Editing a nanobody against an IS200-like transposase domain

A leucine on one of the target's strands sits among residues from two of the starting nanobody's binding loops. The target is a transposase IS200-like domain-containing protein from Bacillaceae, and the site spans its strands and a neighbouring helix. Structures and binding outcomes here are all computer predictions, not measurements.

Target: MSWRDDYKNQNYRSRRVLQIVNDHGDEMEIETISIKDHWHVIITICQEKHPFSEYLAEGIDHKSEKAAARKALKKLYQKAYPNQ

Starting binder: QVQLVESGGRLVQTGGSLRLSCAASGDTSDIQAAGWFRQAPGKEREFVAAIILWLDETYYADSVAGRFTISRDNAKNTVALQMNSLKPEDTAIYYCAAKEWNSRTRDYDYWGQGTQVTVSS

The two are predicted to dock like this:
Amino acid sequence: MSWRDDYKNQNYRSRRVLQIVNDHGDEMEIETISIKDHWHVIITICQEKHPFSEYLAEGIDHKSEKAAARKALKKLYQKAYPNQ
Amino acid sequence: QVQLVESGGRLVQTGGSLRLSCAASGDTSDIQAAGWFRQAPGKEREFVAAIILWLDETYYADSVAGRFTISRDNAKNTVALQMNSLKPEDTAIYYCAAKEWNSRTRDYDYWGQGTQVTVSS
């Protein structure tokens, strides 16, 4: 909850976004946010083919941007591609 | 501005191997993802492989998984594509592409001019 208020009010130390096409041909957006003393990563998949589903997952880590991103990726792939 | 130059494309026999290289020059400080795409005559450009540089996470099209490996050179602004067990279907122009932080385009931000790979029967 409080991180969403910080994000809305731009109370973060840094914010970066990376967009790529992943191994399923879907656009993946990775947003990394440093808020106070932790990293918050939000990853979205937007499927490019019908039904054009969108999936989102988050990862948090107090020390490592990489760790937060890897947690988010793992959750996201379990949602978007559950038999993999 | 970033410029990408591919190299290593040539004629090889079916079952052969080939290594492509993509050298980046200019201000590369914001480049955090790179990929390889290919286009065969009469076909649309298709995704081959990508790497998220700061995570070292790699992604491959199904058609090349297990045969191709994308990697980066630790000391250089280069990305490579090792291609093993080549098939005639791999014949295409191969393009290197790169993506910056905070670019919100659907496509990659920079593209090389391509290198031809031809796999003979």

Numbering runs sequentially along each chain, without an antibody scheme. The leucine is the target's Leu18. The binder's CDR1 touches it, CDR3 follows its strand from Arg16 to Gln19, and CDR2 reaches the target's helix from Glu65 to Leu73. Each round edits the binder's running best, initially the starting design, and only improvements are carried forward.

Round 1. Carrying valine in place of Thr105, the binder probably binds no differently from the running best. Either side chain at this CDR3 position only grazes the target's Gln19, so the threonine hydroxyl appears to contribute little. Thr105 stays.

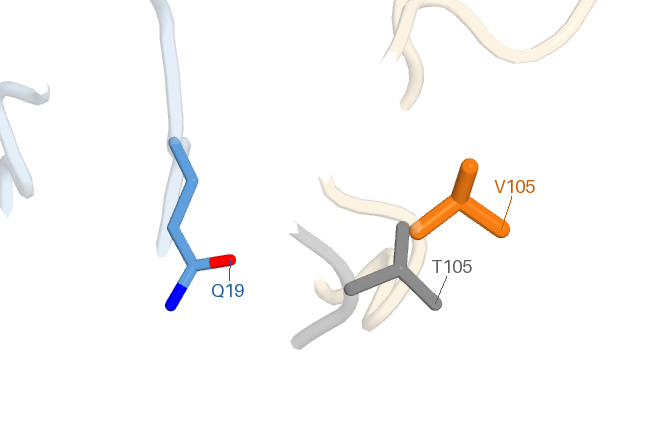
Valine (orange) in place of Thr105 (gray), with the target's Gln19 (blue). Here and below, any dashes link polar atoms that lie close in one sampled model; a bond that most other predictions lack is treated as absent in the text.

Round 2. The variant with asparagine in place of Trp54 is predicted to perform on par with the running best. In CDR2, tryptophan rests against the target's Thr32, Glu65, Lys66 and Ala69, whereas asparagine hydrogen-bonds to Glu65. Among other shifts, binder Asp56 gains a salt bridge to target Lys66, and binder Leu55 loses its backbone hydrogen bond to target Arg70. Gains and losses may cancel, and Trp54 stays.

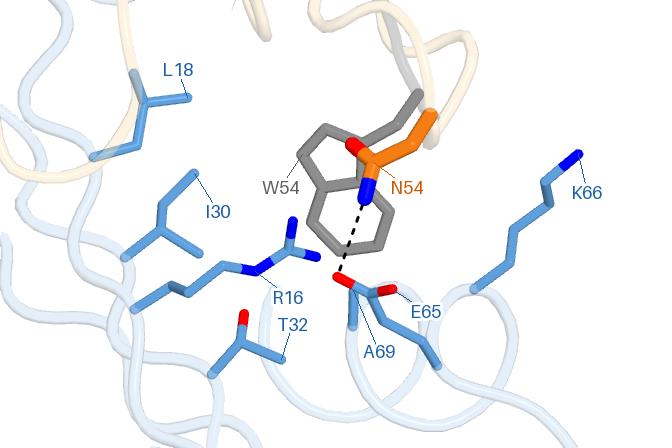
Asparagine in place of Trp54, with the target's Thr32, Glu65, Lys66 and Ala69.

Round 3. Should CDR3 take arginine in place of Lys99, aspartate in place of Glu100 and glycine in place of Asn102, recognition of the target is expected to deteriorate. Beforehand, the lysine lies against the target's Leu18 and Gln19, the glutamate skims Val17 and Leu18, and the asparagine hydrogen-bonds to the Val17 backbone. The variant cannot be placed reliably on the target, and no single edit can be blamed. All are dropped.

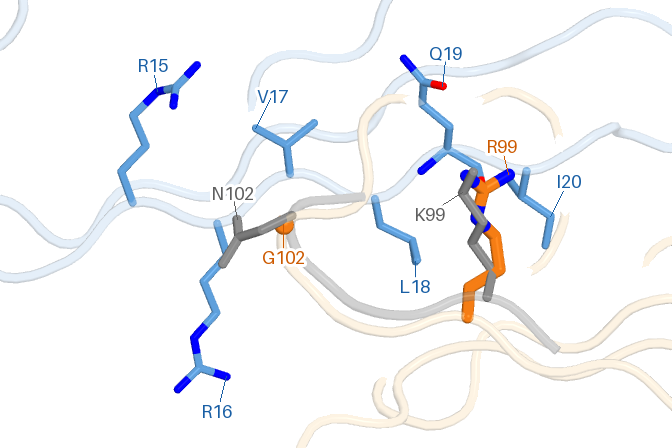
Arginine in place of Lys99 and glycine in place of Asn102, with target residues Arg15 to Ile20.

Round 4. For this binder, arginine in place of Ile52 hinders predicted binding. This CDR2 isoleucine meets the target's Ile20, and no dependable bound structure emerges for the variant. A long, charged side chain plausibly fits poorly against such a nonpolar patch. Ile52 stays.

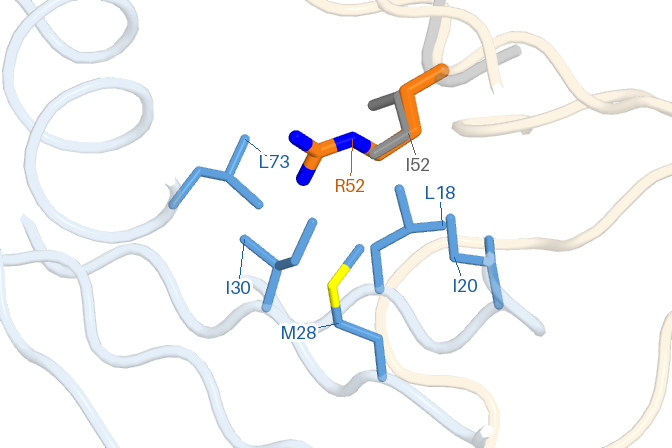
Arginine in place of Ile52, overlaid on the earlier design's pose, with the target's Leu18, Ile20, Met28 and Ile30.

Round 5. As a variant of the running best, the design with phenylalanine in place of Trp54 is a stronger predicted binder. The smaller ring keeps the target's Thr32, Glu65 and Ala69 but leaves Lys66, which now forms a salt bridge with binder Asp56. Binder Ile52 also reaches target Leu18. Asparagine allows those same gains, so phenylalanine's advantage may lie in making room while preserving aromatic packing. This becomes the running best.

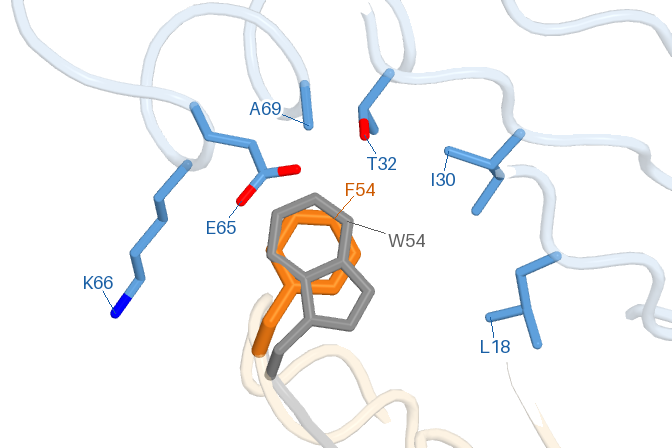
Phenylalanine in place of Trp54, with the target's Thr32, Glu65, Lys66 and Ala69.

Round 6. Assessed for binding, the variant with aspartate in place of Asn102 is computed to hold the target about as strongly as the running best. Both residues hydrogen-bond to the backbone of the target's Val17 through main chain and side chain alike. The similar shape seems to serve despite the added charge. Asn102 stays.

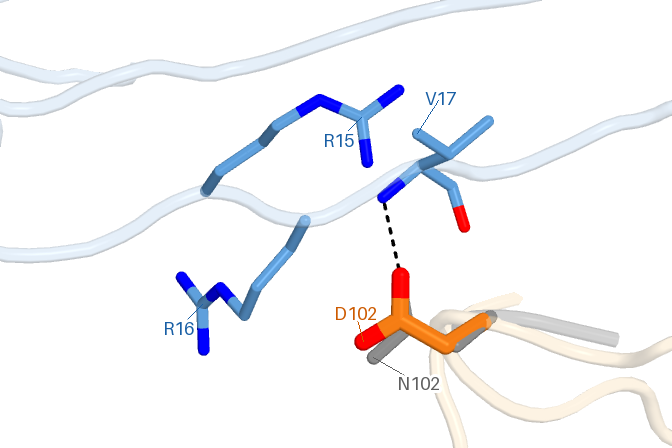
Aspartate in place of Asn102, with the target's Arg15, Arg16 and Val17.

Round 7. Carrying tyrosine in place of Asn102, the binder is probably weaker than the running best. The main-chain pairing with the target's Val17 survives, but the side-chain hydrogen bond disappears. Tyrosine's hydroxyl likely sits too far out to return to that backbone. The edit is dropped.

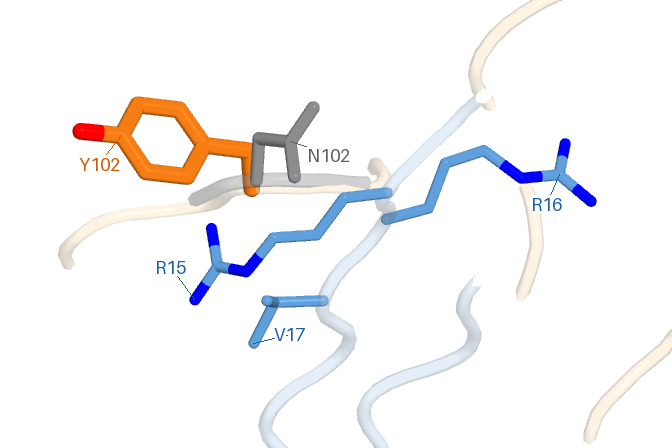
Tyrosine in place of Asn102, with the target's Arg15, Arg16 and Val17.

Round 8. Against the target, the variant with leucine in place of Trp101 is predicted to perform far worse than the running best. This CDR3 tryptophan covers the target's Arg16, Val17 and Leu18, and with leucine the binder has no trustworthy placement. The strand seems to need a broad, flat ring, which a smaller hydrophobic group cannot replace. Trp101 stays.

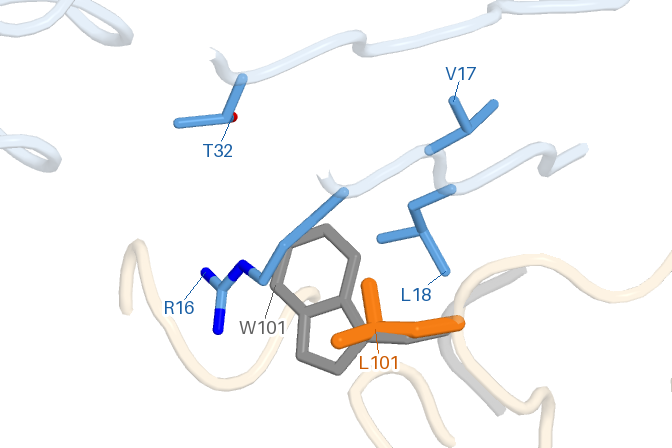
Leucine in place of Trp101, with the target's Arg16, Val17, Leu18 and Thr32.

Round 9. Should glycine in place of Asn102 be introduced alone, recognition is expected to deteriorate. Like tyrosine, glycine keeps only the main-chain bond to the target's Val17. Binder Glu57 also loses its salt bridge to target Arg70. The missing side-chain bond is the likelier cause, since it separates glycine and tyrosine from asparagine and aspartate. The edit is dropped.

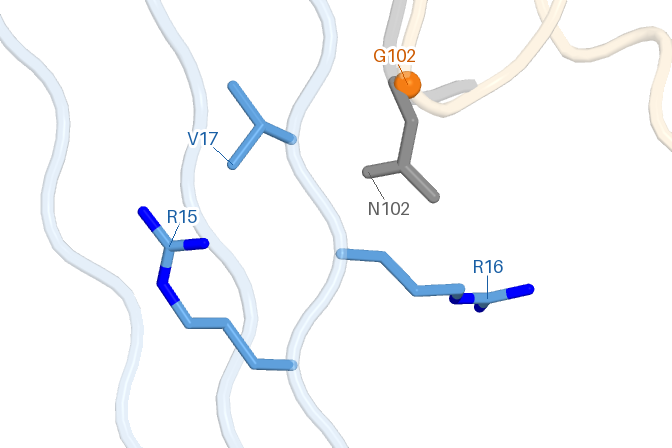
Glycine in place of Asn102, with the target's Arg15, Arg16 and Val17.

Round 10. For this binder, methionine in place of Glu57 greatly helps predicted binding. The CDR2 glutamate pairs with the target's Arg70 and leans on Leu73, and methionine keeps only the leucine contact. Elsewhere, the binder's Tyr59 gains a hydrogen bond to the target's Val21 backbone, Phe54 reaches target Ile30 and Trp101 reaches target Thr32, while Ile52 and Leu55 shed some packing. A nonpolar neighbour may suit the target's leucine better than a carboxylate and let the interface settle. Met57 joins Phe54 in the running best.

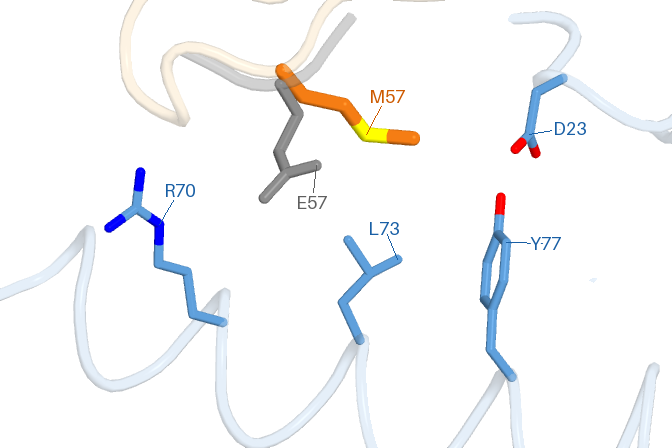
Methionine in place of Glu57, with the target's Asp23, Arg70, Leu73 and Tyr77.

Round 11. The variant with asparagine in place of Asp30, glutamate in place of Asp56 and valine in place of Arg106 is a stronger predicted binder than the running best. Position 30 in CDR1 has no lasting target contact either way, and position 56 in CDR2 keeps its salt bridge to target Lys66. In CDR3, arginine only brushes the target's Glu27 and Glu48, whereas valine nestles against Gln19, Ile20, Val21 and Glu27. Binder Lys99 also gains target Ile20, and binder Thr105 makes a backbone hydrogen bond to target Gln19. Closer seating along the strand may explain the gain, though no edit is isolated. All three are carried forward.

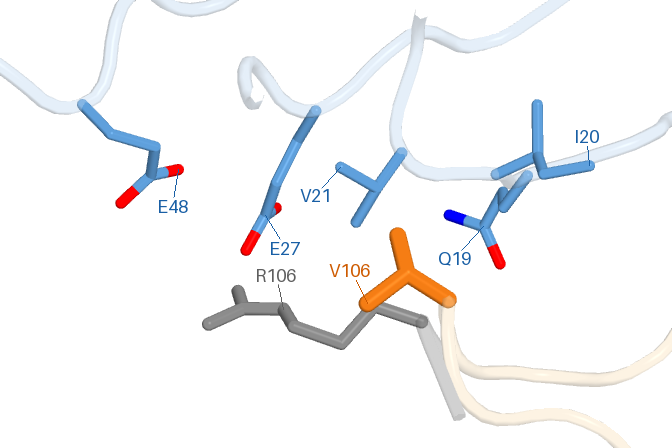
Valine in place of Arg106, with the target's Gln19, Ile20, Val21, Glu27 and Glu48.

Round 12. With tyrosine in place of Val106, the variant is modelled to bind about as strongly as the running best. Tyrosine retains the target's Gln19, Ile20 and Glu27 and trades Val21 for Met28. This surface apparently accepts uncharged side chains of quite different sizes. Val106 stays.

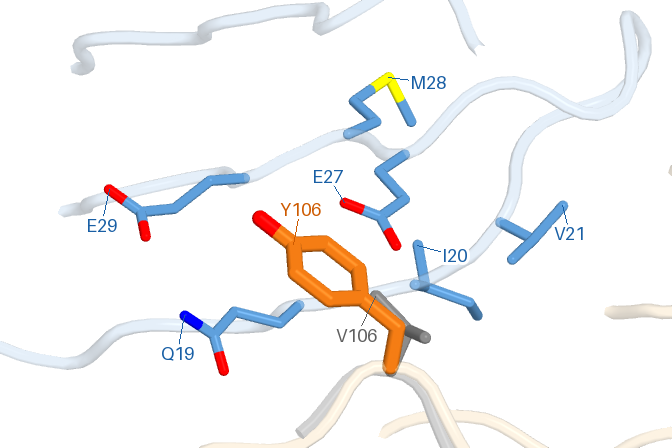
Tyrosine in place of Val106, with the target's Gln19, Ile20, Val21, Glu27 and Met28.

Round 13. Carrying threonine in place of Glu56, the binder is probably no different in strength from the running best. A hydrogen bond replaces the salt bridge and packing with the target's Lys66, suggesting that a neutral polar partner is enough for this lysine. Glu56 stays.

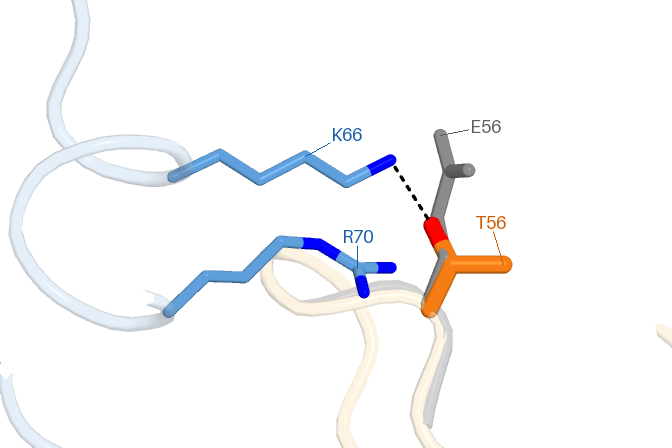
Threonine in place of Glu56, with the target's Lys66 and Arg70.

Round 14. The variant with valine in place of Ile52, histidine in place of Tyr59 and lysine in place of Thr105 is predicted to perform far worse than the running best. Valine still touches the target's Leu18 and Ile20. Histidine, in the framework, stays against target Asn22 and Asp23 but lacks tyrosine's hydrogen bond to the Val21 backbone, and lysine loses threonine's backbone bond to target Gln19. Packing also thins at binder Glu56, Lys99 and Val106. The lost bonds may loosen the hold on the strand, but the edits' effects cannot be separated. None is kept.

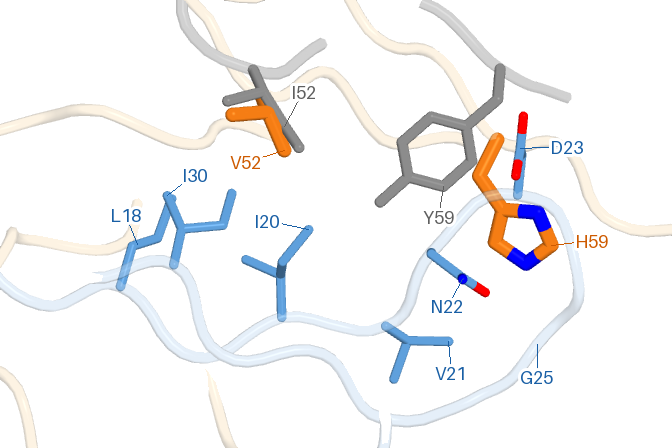
Histidine in place of Tyr59 and valine in place of Ile52, with the target's Leu18 and Ile20 to Asp23.

Round 15. Should the binder take tryptophan in place of Phe54, proline in place of Leu55 and aspartate in place of Ser103, recognition is expected to deteriorate sharply. Phe54 and Leu55 normally lie on the target's helix, with the leucine's backbone bonded to target Arg70, while Ser103 in CDR3 has no stable contact. The variant's position is too uncertain to read contacts from. Proline could distort CDR2 just as the bulkier ring returns, but that is conjecture. All are dropped.

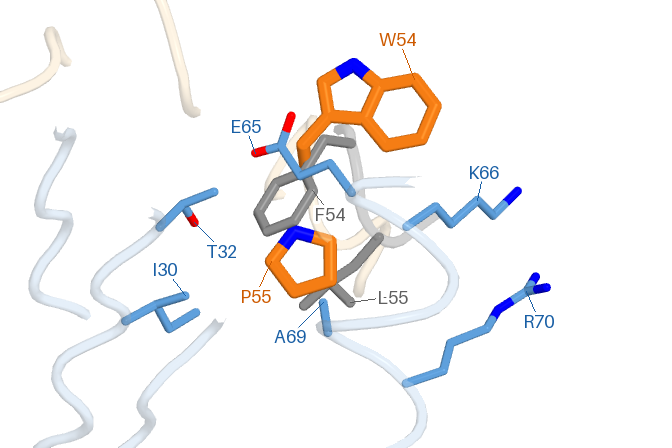
Tryptophan in place of Phe54 and proline in place of Leu55, with the target's Glu65, Lys66, Ala69 and Arg70.

Round 16. For this binder, combining tryptophan in place of Phe54, glycine in place of Asn102 and serine in place of Thr105 severely hinders predicted binding. The original residues engage the target's helix, Val17 and Gln19 respectively, and the variant yields no credible complex. Trp54 and Gly102 are each less favored in earlier single comparisons, so their costs may add, while serine's share is unknown. None is kept.

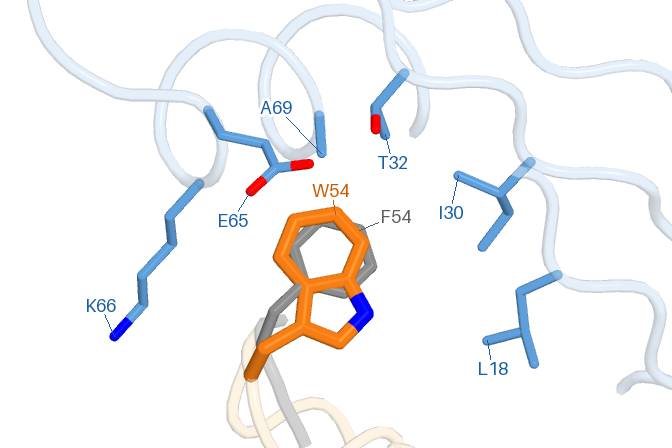
Tryptophan in place of Phe54, with the target's Thr32, Glu65, Lys66 and Ala69.

Round 17. The variant with arginine in place of Ile52, tyrosine in place of Ser103 and proline in place of Val106 is a far weaker predicted binder than the running best. Ile52 and Val106 both meet the target's Ile20 and its neighbours, while Ser103 has no steady partner. No reliable arrangement is found for the variant. Arg52 is already unfavorable alone, and proline may also strain CDR3. All are dropped.

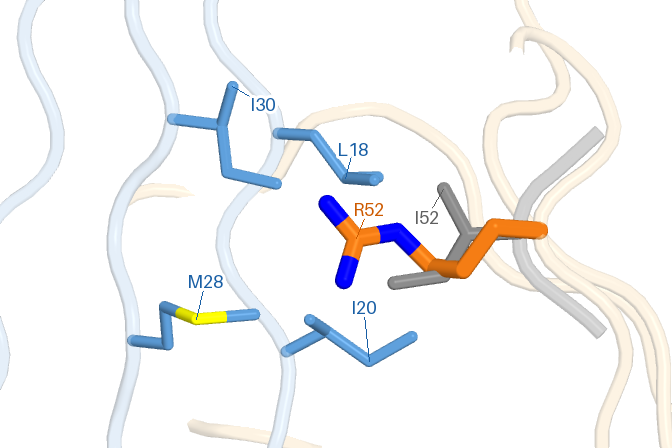
Arginine in place of Ile52, overlaid on the earlier design's pose, with the target's Leu18, Ile20, Met28 and Ile30.

Round 18. Assessed alone, arginine in place of Lys99 gives a variant computed to bind far less strongly than the running best. Arginine keeps lysine's contacts with the target's Leu18 and Gln19, including a hydrogen bond to the Gln19 backbone, but loses Ile20. Binder Thr105 loses its bond to target Gln19, and binder Val106 comes away from target Gln19 and Ile20. With charge unchanged, the wider guanidinium group may be pushing CDR3 off the strand. Lys99 stays.

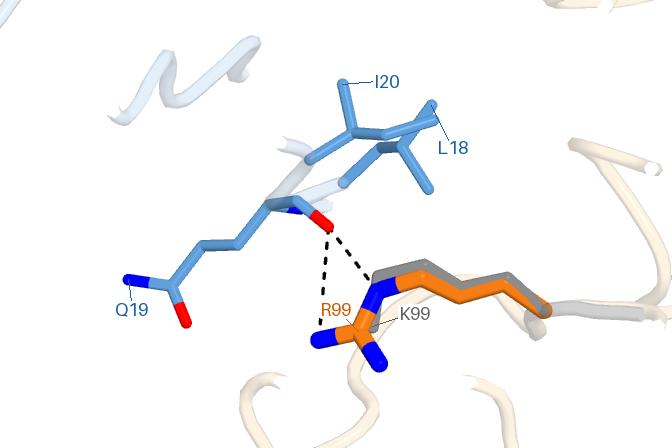
Arginine in place of Lys99, with the target's Leu18, Gln19 and Ile20.

The overall best is the round 11 design, carrying Asn30, Phe54, Glu56, Met57 and Val106. It is predicted to bind far better than the start, and its interface is modelled with confidence.

Final binder: QVQLVESGGRLVQTGGSLRLSCAASGDTSNIQAAGWFRQAPGKEREFVAAIILFLEMTYYADSVAGRFTISRDNAKNTVALQMNSLKPEDTAIYYCAAKEWNSRTVDYDYWGQGTQVTVSS

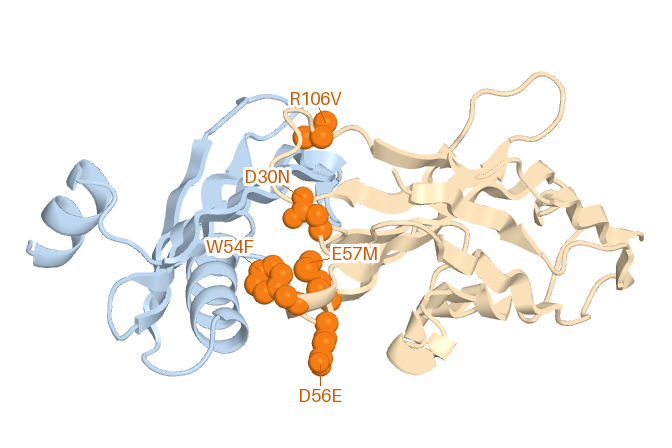
The final complex, with the target pale blue, the binder pale orange and side chains that differ from the start as orange spheres.

The predictions favor a binder that closely follows the target's strand from Arg16 to Val21. In CDR3 they favor lysine at 99, a broad tryptophan ring at 101, and a short polar residue at 102, asparagine or aspartate, that bonds to the target's Val17 backbone. Position 105 contributes through its backbone, and valine or tyrosine supplies packing at 106. The binder's nonpolar Ile52 covers target Leu18 and Ile20, and its Tyr59 bonds to the target's Val21 backbone, although that tyrosine is never tested alone.

Toward the helix, they favor phenylalanine at 54 beside Leu55, an acidic or neutral polar partner for target Lys66 at 56, and methionine over glutamate at 57. Met57 is not among the final design's main contacts, so its benefit may be indirect. They disfavor arginine at 52 or 99, leucine at 101, and glycine or tyrosine at 102, while prolines at 55 and 106 are suspect only from combined edits. Overall, close fit and hydrogen bonds to the target's backbone appear to matter more for predicted binding than salt bridges do.